Interviewer: A tryptophan sits on one of the helices of this site, with strands nearby. The target is a pathogenicity island protein from Staphylococcus, possibly one domain of it, and the binder is a nanobody, numbered sequentially along its chain.

Target: MNQQKLEILTLISYQLRKSVNDQYESYEHTVTENGKETTYQVNREQHLEEVMKWATQQLKNNFEIGE

Starting binder: EVQLVESGGGLVQPGRSLTLSCAASGFTISNYATGWYRQAPGKQRELVAAIKGDSTNYADSVKGRFTISRDNAKNSIYLQMNSLRPEDTALYYCALRLDSSWNSGSPNFFYWGQGTQVTVSS

Modelled complex:
């Protein structure tokens, strides 16, 4: 496994573990659209859903995973 | 192992300077948007300064006083903090922006260091 792919897996693992461990009622999410940043609060269900979507996209983008 | 390690925090008097350092290992820091965030007690974490490629960005409250830089050979970023004020007191985190999806509307996620305390007190 090359170093770049190991690096990506480590970052995915980090965010997944952090999301399990950080048990709050509210999370701050920042998105960038057309060069503009918007910050808003989400609940834990929304936070975990966005983390899972992000992690799936990282796997798809950086590995040959069918989907 | 992949790590971000901050150093350089401390207790200083108002008007003095500090330099924070953040050494990355296990990944090439220049491939990512990176920066410094801070969190004071009872407040939300806020951006202080960010660097991506040759571009830098600063919070309005620190412009003209703080300077972010990157040393690719040392795989590190730095924050030079001049003219420190009591309101700069906070836990300062080095952060790497995880590759945000090209999807519009996707939130940004970060890899965080452990933080280094800066206390500015008269």
């Amino acid at each position: 496994m090359n170093q770049q792919k190991l690096e990506i897996l480590t970052l995915i693992s980090y965010q997944l573990r952090k999301s399990v461990n950080d048990q709050y009622e509210s999370y701050e999410h920042t998105v960038t659209e057309n060069g503009k940043e918007t910050t808003y609060q989400v609940n834990r269900e929304q936070h975990l859903e966005e983390v899972m979507k992000w992690a799936t996209q990282q796997l798809k983008n950086n590995f040959e995973i069918g989907e | 192992e992949v790590q971000l390690v901050e150093s350089g925090g401390g207790l200083v008097q108002p008007g003095r300077s500090l330099t924070l350092s953040c050494a990355a290992s296990g990944f090439t820091i220049s491939n990512y948007a990176t920066g410094w965030y801070r969190q004071a007690p009872g407040k939300q974490r806020e951006l202080v300064a960010a660097i991506k490629g040759d571009s830098t960005n600063y919070a309005d409250s620190v412009k003209g006083r703080f300077t972010i830089s990157r040393d690719n050979a040392k795989n590190s970023i730095y924050l030079q903090m001049n003219s420190l004020r009591p309101e700069d007191t906070a836990l300062y985190y080095c952060a790497l922006r995880l590759d945000s999806s090209w999807n519009s509307g996707s939130p940004n996620f970060f890899y965080w260091g452990q933080g280094t305390q800066v206390t500015v007190s008269s």

How do they meet?

Designer: The structures and effects on binding I describe are computed, so take them as plausible estimates rather than measurements. That tryptophan is the target's W54, and the binder's CDR3 rests L98 and F109 against it while pairing with the target strand at T30. CDR1 meets the target helix bearing E7 and L11.

Interviewer: Is binding lower or higher after G26->H/N103->Y?

Designer: Neither; it is predicted to be essentially the same. In CDR1, G26 has a backbone hydrogen bond to target Q3, whereas histidine only grazes Q3 and E7. In CDR3, position 103 goes from brushing target Q57 to hydrogen bonding with E50. Loss and gain may cancel, and the starting design stays.

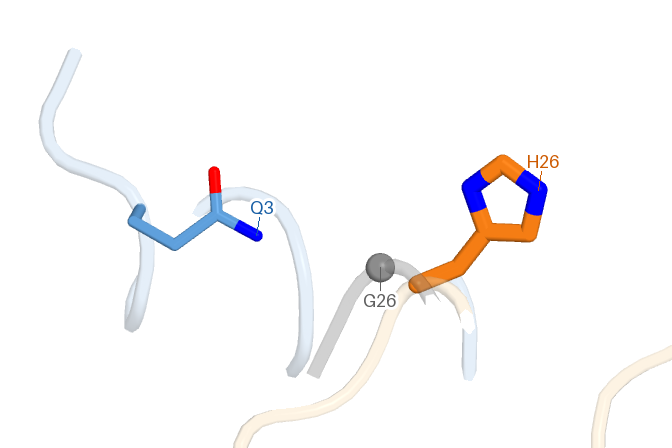
G26->H beside target Q3, with the old side chain gray, the new one orange and target residues blue. Throughout, dashed lines are the polar contacts of just the one model drawn; the text follows the consensus of the predictions, so the two can differ.

Interviewer: How does F27->Y/N108->L change affinity?

Designer: The prediction leaves it about unchanged, so neither is kept. Either ring at CDR1 position 27 lies against target E7. Leucine at CDR3 position 108 trades asparagine's side-chain hydrogen bond to target T30 for packing, but the bond between the backbones survives, which may explain the tolerance.

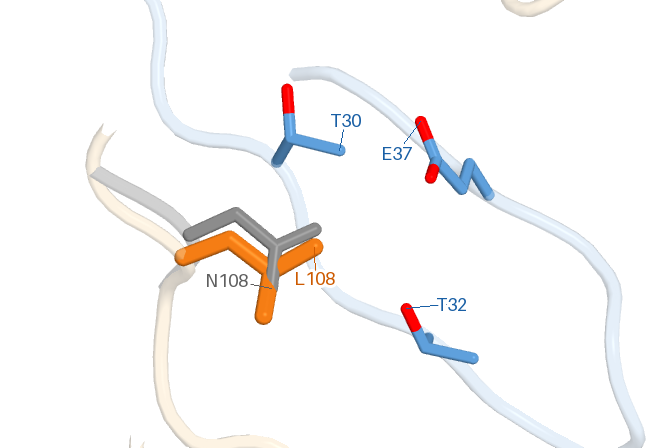
N108->L with target T30, T32 and E37.

Interviewer: How would binding shift with S104->N/F109->H?

Designer: It would be expected to weaken sharply. In CDR3, S104 only skims target E33, but F109 nestles among target Q15, E50, V51 and W54. The mutant cannot be placed reliably on the target. I suspect the smaller, more polar histidine, though this pair cannot separate the two replacements.

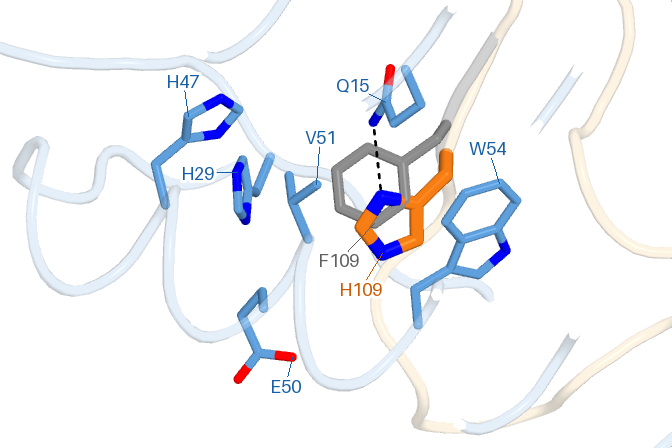
F109->H with target Q15, H29, H47, E50, V51 and W54.

Interviewer: Tell me what F109->T alone does to affinity.

Designer: It greatly lowers the predicted affinity, again leaving no dependable binding arrangement. Losing this phenylalanine is therefore enough by itself. A short, polar threonine presumably cannot cover target V51 and W54 as the broad hydrophobic ring does.

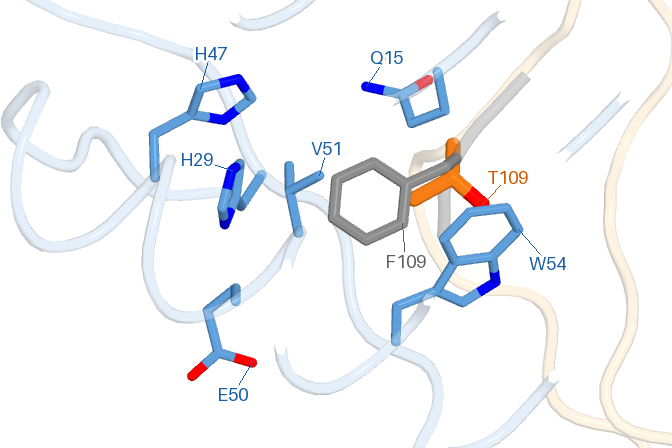
F109->T laid onto the earlier design's pose, with target residues including E50, V51 and W54.

Interviewer: Does the L98->M/N108->S mutant bind more tightly than the best design so far?

Designer: Yes, more tightly in the prediction, and both CDR3 replacements carry forward. L98 touches target L11 and W54; the longer, flexible methionine keeps those and reaches Y14 and Q15. Serine retains the backbone pairing with target T30 without asparagine's side-chain bond. Binder R97 also gains a hydrogen bond to target T32 and a salt bridge to E37, while binder G105 loses its bond to target E33. Fuller packing is a plausible cause, but neither replacement is isolated.

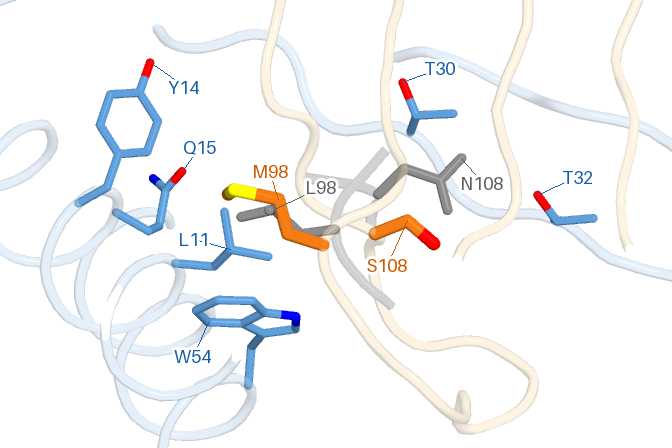
L98->M/N108->S with target L11, Y14, Q15, T30, T32 and W54.

Interviewer: Does S106->F improve binding, or is it a liability?

Designer: It's a predicted liability, and is dropped. This CDR3 serine lies at the fringe of target T30 and V31, and phenylalanine adds only a glancing touch on E50. Although binder W102 gains contact with target T32, the new ring seems to find nowhere to bury itself.

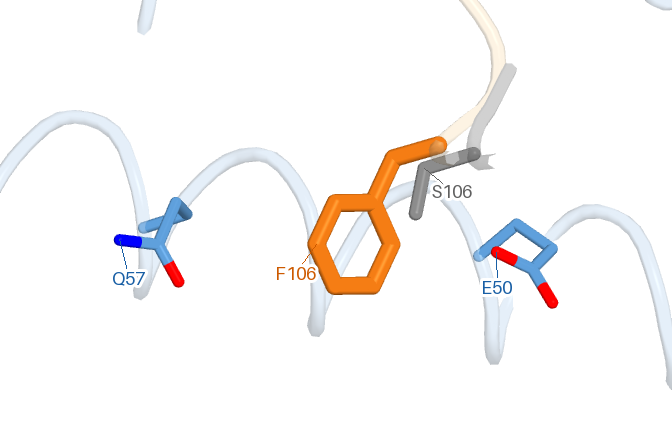
S106->F with target E50 and Q57.

Interviewer: Is binding lower or higher after F110->T/Y111->L?

Designer: Lower, as modelled. At the end of CDR3, F110 leans on target T30, and threonine loses that hold. Leucine at 111 still meets target Y14, as tyrosine does. The missing strand contact may be the cost, or a ring may suit Y14 better than leucine.

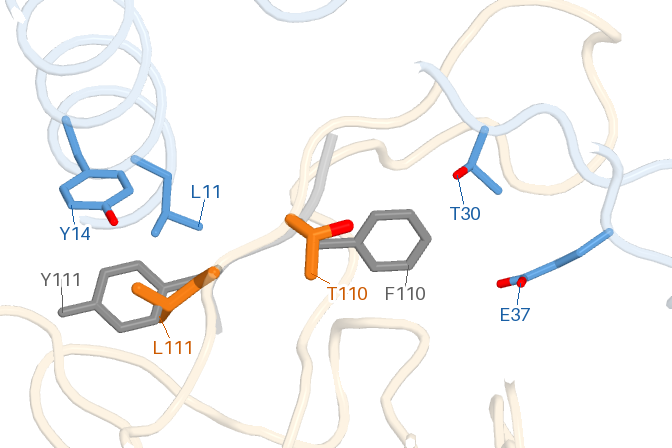
F110->T/Y111->L with target L11, Y14, T30 and E37.

Interviewer: How does P107->W change affinity?

Designer: It is predicted to lower it greatly. This CDR3 proline fits against target H29, V31 and E50, where strand meets helix. Tryptophan keeps V31 but exchanges the others for K53 and W54. I infer that it is too bulky for that corner, and that proline's rigidity helps shape the loop.

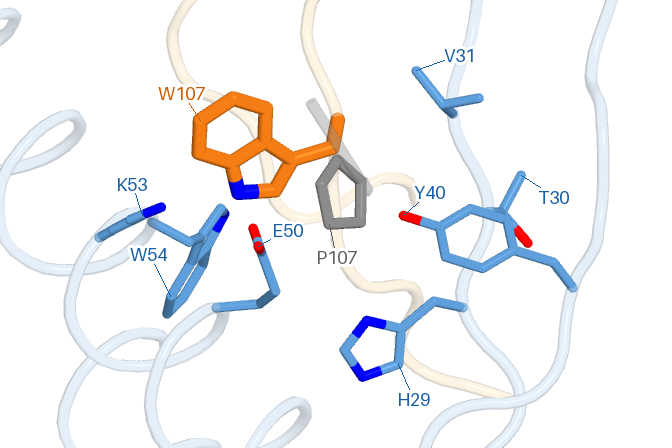
P107->W with target residues including H29, V31, E50, K53 and W54.

Interviewer: How would binding shift if the binder took on F27->K/P107->K?

Designer: It would weaken severely, by the prediction. Binder F27 lies against target E7, and binder P107 against target E50, so lysines might seem to offer salt bridges. Yet no trustworthy complex emerges. These positions may depend more on shape than on charge, though their separate effects are unknown.

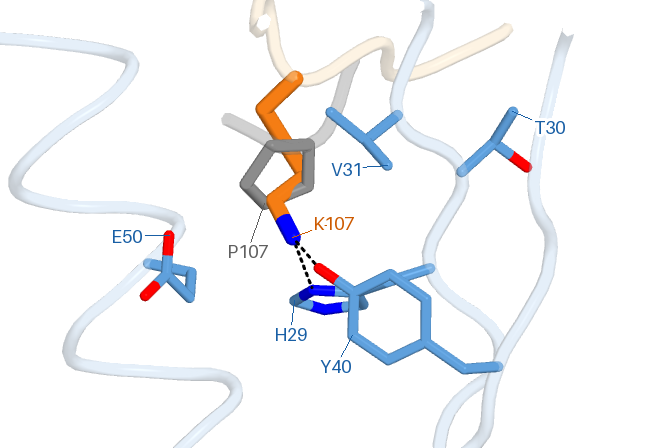
P107->K with target H29, T30, V31, Y40 and E50.

Interviewer: Tell me what G105->R/F109->L does to affinity.

Designer: It lowers computed affinity a great deal. In CDR3, arginine turns glycine's faint contact with target E33 into a salt bridge. Leucine keeps target V51 and W54 but loses the ring's reach to Q15, H29 and E50, and binder Y32 loses its bond to target E7. Together with the threonine result, this suggests that 109 needs breadth as well as hydrophobicity, though arginine could share the blame.

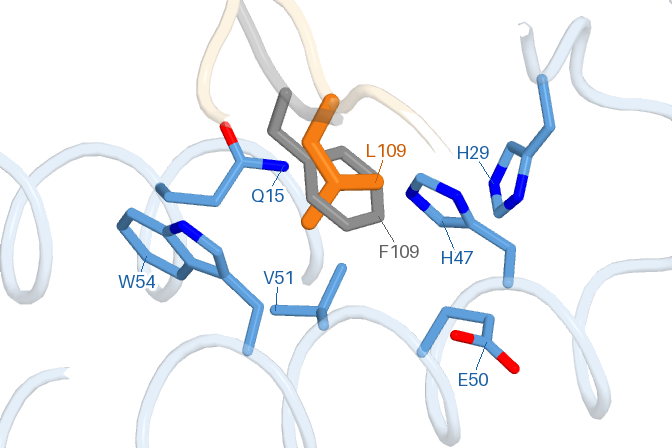
F109->L with target Q15, H29, H47, E50, V51 and W54.

Interviewer: Does G105->A/F110->V bind more tightly than the best design so far?

Designer: No, it is predicted to bind far less tightly. Beforehand, G105 grazes target V31 and E33 while F110 rests on target T30; afterwards, the binder's position is too uncertain to read contacts. Valine may be too short, or alanine may restrict a bend that glycine allows.

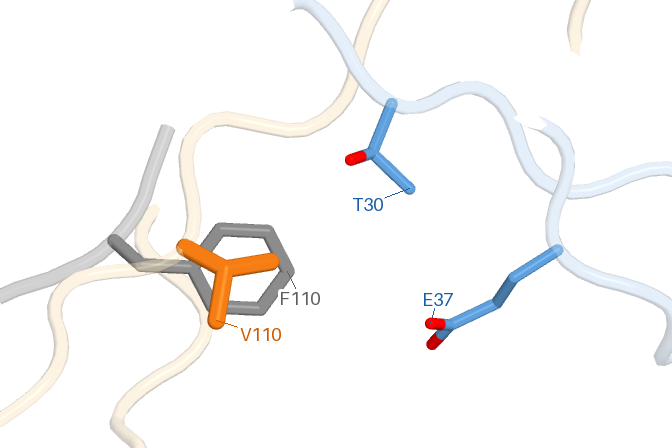
F110->V with target T30 and E37.

Interviewer: Is N103->T an improvement or a liability?

Designer: Neither; it's neutral in the prediction and isn't kept. Neither asparagine nor threonine makes lasting contact with the target from this CDR3 position, so there is probably little to gain or lose.

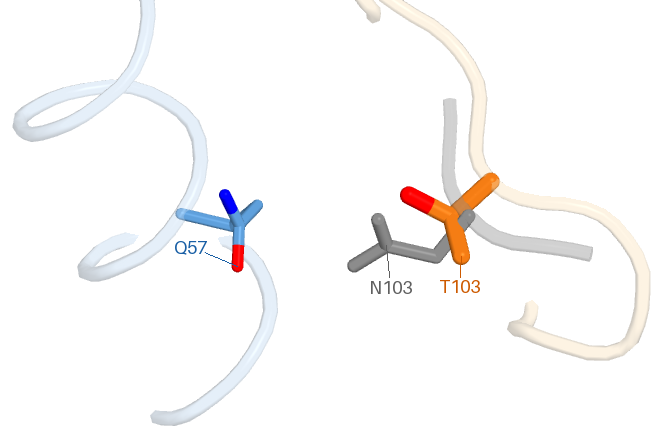
N103->T with target Q57.

Interviewer: Is binding lower or higher after Y32->F?

Designer: Higher, as computed, and it joins the best design so far. Removing the hydroxyl costs this CDR1 residue its hydrogen bond to target E7, while the ring stays on L11. Binder N31 now meets target Q4 and binder D99 gains a hydrogen bond to target W54, though R97's salt bridge goes. A plain hydrophobic ring may settle better here, since a hydroxyl's bond does not always repay the water it gives up.

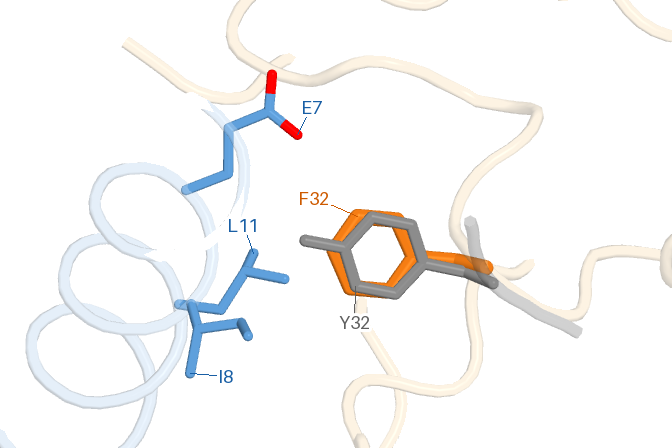
Y32->F with target E7, I8 and L11.

Interviewer: How does W102->D change affinity?

Designer: Predicted affinity falls steeply. This CDR3 tryptophan only brushes target T32, and aspartate has no stable partner, so direct contacts explain little. However, binder M98 loses target Y14 and Q15, and binder D99 loses its new bond to target W54, even as other contacts form. Perhaps the tryptophan supports the loop's shape, or the added charge disturbs it.

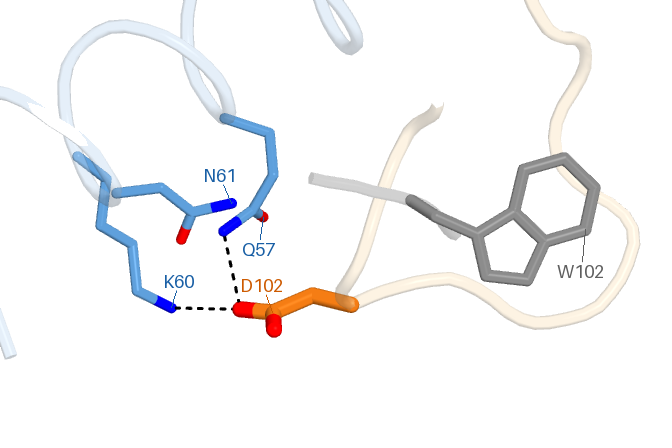
W102->D with target Q57, K60 and N61, the old binder laid onto the new pose.

Interviewer: How would binding shift with F110->L/Y111->N?

Designer: It would be expected to weaken drastically. The original rings lie on target T30 and Y14, and without them no credible placement is found. As with F110->T/Y111->L, smaller side chains may leave this end of CDR3 poorly supported.

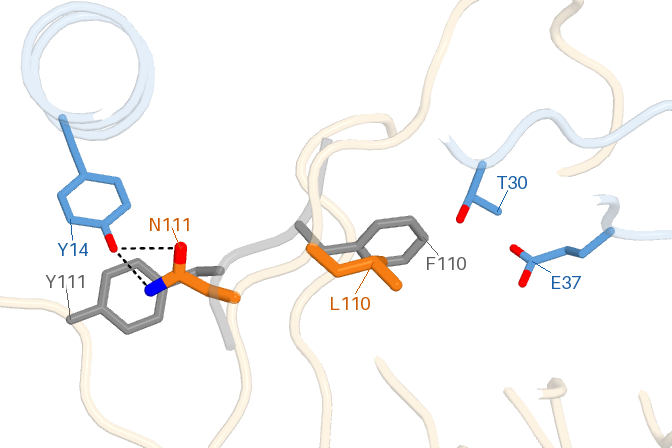
F110->L/Y111->N with target Y14, T30 and E37.

Interviewer: Tell me what N31->R/Y111->F does to affinity.

Designer: It leaves modelled affinity about the same, so the pair is set aside. Arginine in CDR1 keeps asparagine's contact with target Q4 and adds a salt bridge to E7, while phenylalanine meets target Y14 as tyrosine does. Competition from water may limit what the salt bridge is worth.

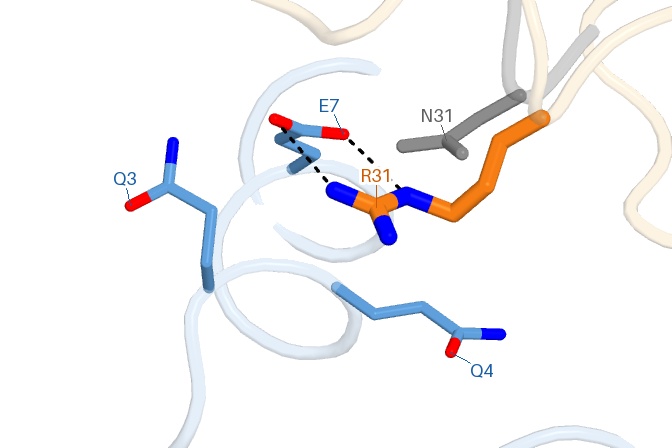
N31->R with target Q3, Q4 and E7.

Interviewer: Does G26->N/S100->P bind more tightly than the best design so far?

Designer: No, less tightly, by the prediction. S100 in CDR3 hydrogen bonds to target Q58 through its backbone, and to Q58 and N62 through its side chain. Proline has neither a hydroxyl nor a backbone NH and merely skims Q58; binder S101 also loses its bond to target N61. Position 26 gives up only a faint touch on target E7, so proline is the likelier cause.

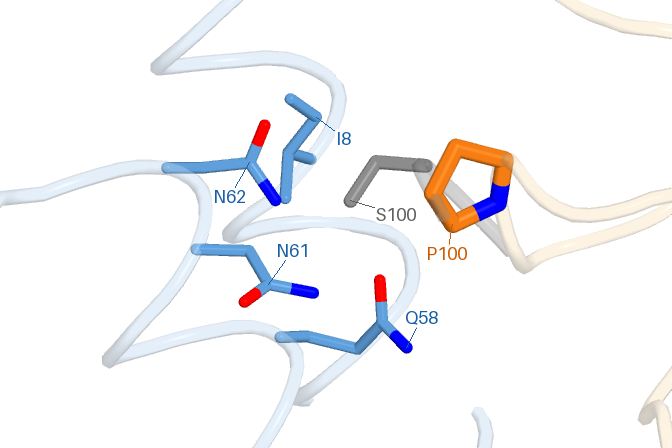
S100->P with target I8, Q58, N61 and N62.

Interviewer: Does I29->A/Y111->F improve binding, or is it a liability?

Designer: It improves predicted binding, and both are kept. Neither residue at CDR1 position 29 holds the target, and 111 stays on target Y14. The gains are elsewhere: binder L96 meets target L11, and binder S100 meets target I8. Since the mutant pairing Y111->F with N31->R is neutral, alanine may be letting the loops resettle, but it is never tried alone.

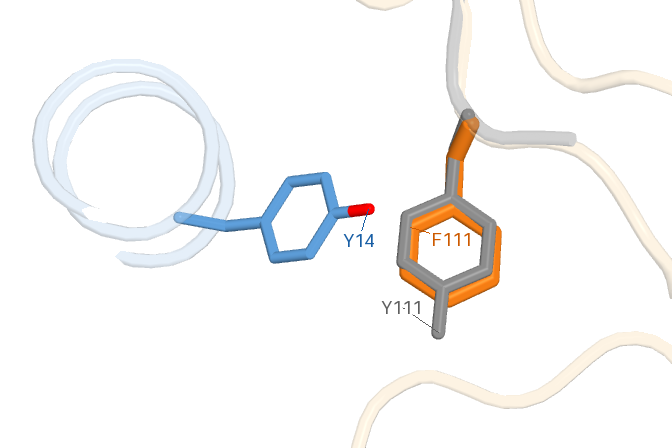
Y111->F with target Y14.

Interviewer: Is binding lower or higher after F110->M?

Designer: Much lower in the prediction. Methionine fails to keep the ring's contact with target T30. Binder F32, Y37 and L96 also lose packing against target E7, E37 and L11, respectively, although binder S108 gains a bond to T30. This lone replacement suggests that the rigid ring braces the wider interface.

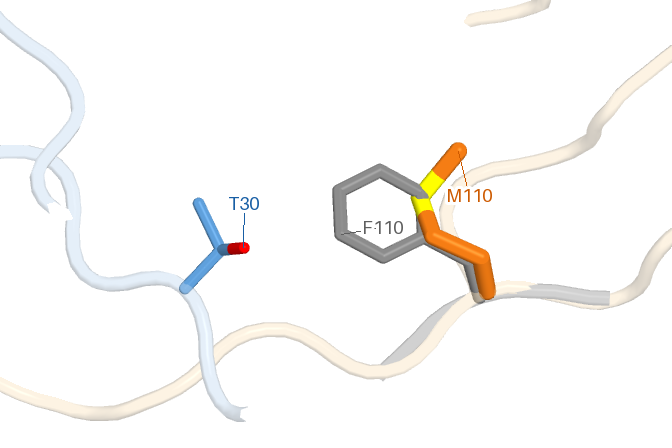
F110->M with target T30.

Interviewer: Which design comes out best overall?

Designer: The one carrying I29->A/Y32->F/L98->M/N108->S/Y111->F. It is predicted to bind far better than the start, with a confidently modelled interface.

Final binder: EVQLVESGGGLVQPGRSLTLSCAASGFTASNFATGWYRQAPGKQRELVAAIKGDSTNYADSVKGRFTISRDNAKNSIYLQMNSLRPEDTALYYCALRMDSSWNSGSPSFFFWGQGTQVTVSS

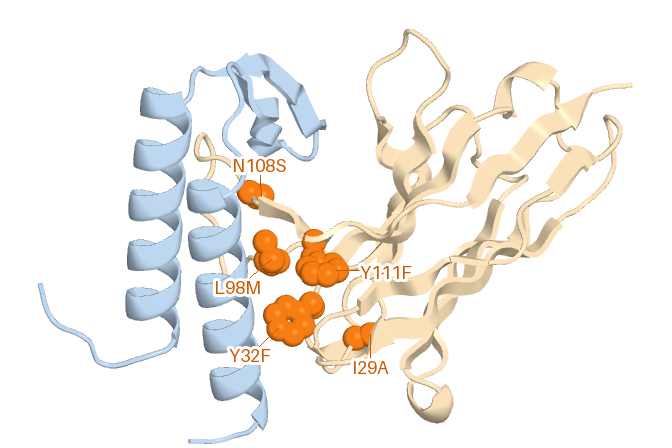
The whole final complex, with the target pale blue, the binder pale orange and side chains that differ from the start as orange spheres.

Interviewer: What does this target want from a binder?

Designer: The predictions favor a CDR3 that spans helices and strand. That means phenylalanine at 109 against target V51 and W54, compact proline at 107 by target H29 and V31, and phenylalanine at 110 on target T30. Position 108 pairs with that strand through its backbone and tolerates different side chains; serine there is favored together with methionine at 98, which spreads over target L11, Y14, Q15 and W54.

Around that core, they favor serine at 100 for bonding to target Q58 and N62, phenylalanine at 32 on target L11, and an aromatic ring at 111 on target Y14, best as phenylalanine alongside alanine at 29.

They argue against shrinking 109 or 110, putting bulky rings at 106 or 107, and exchanging W102 for aspartate, however slight its contact looks. Mutants that add positive charge near the target's glutamates bring no predicted gain, so close packing appears the better guide.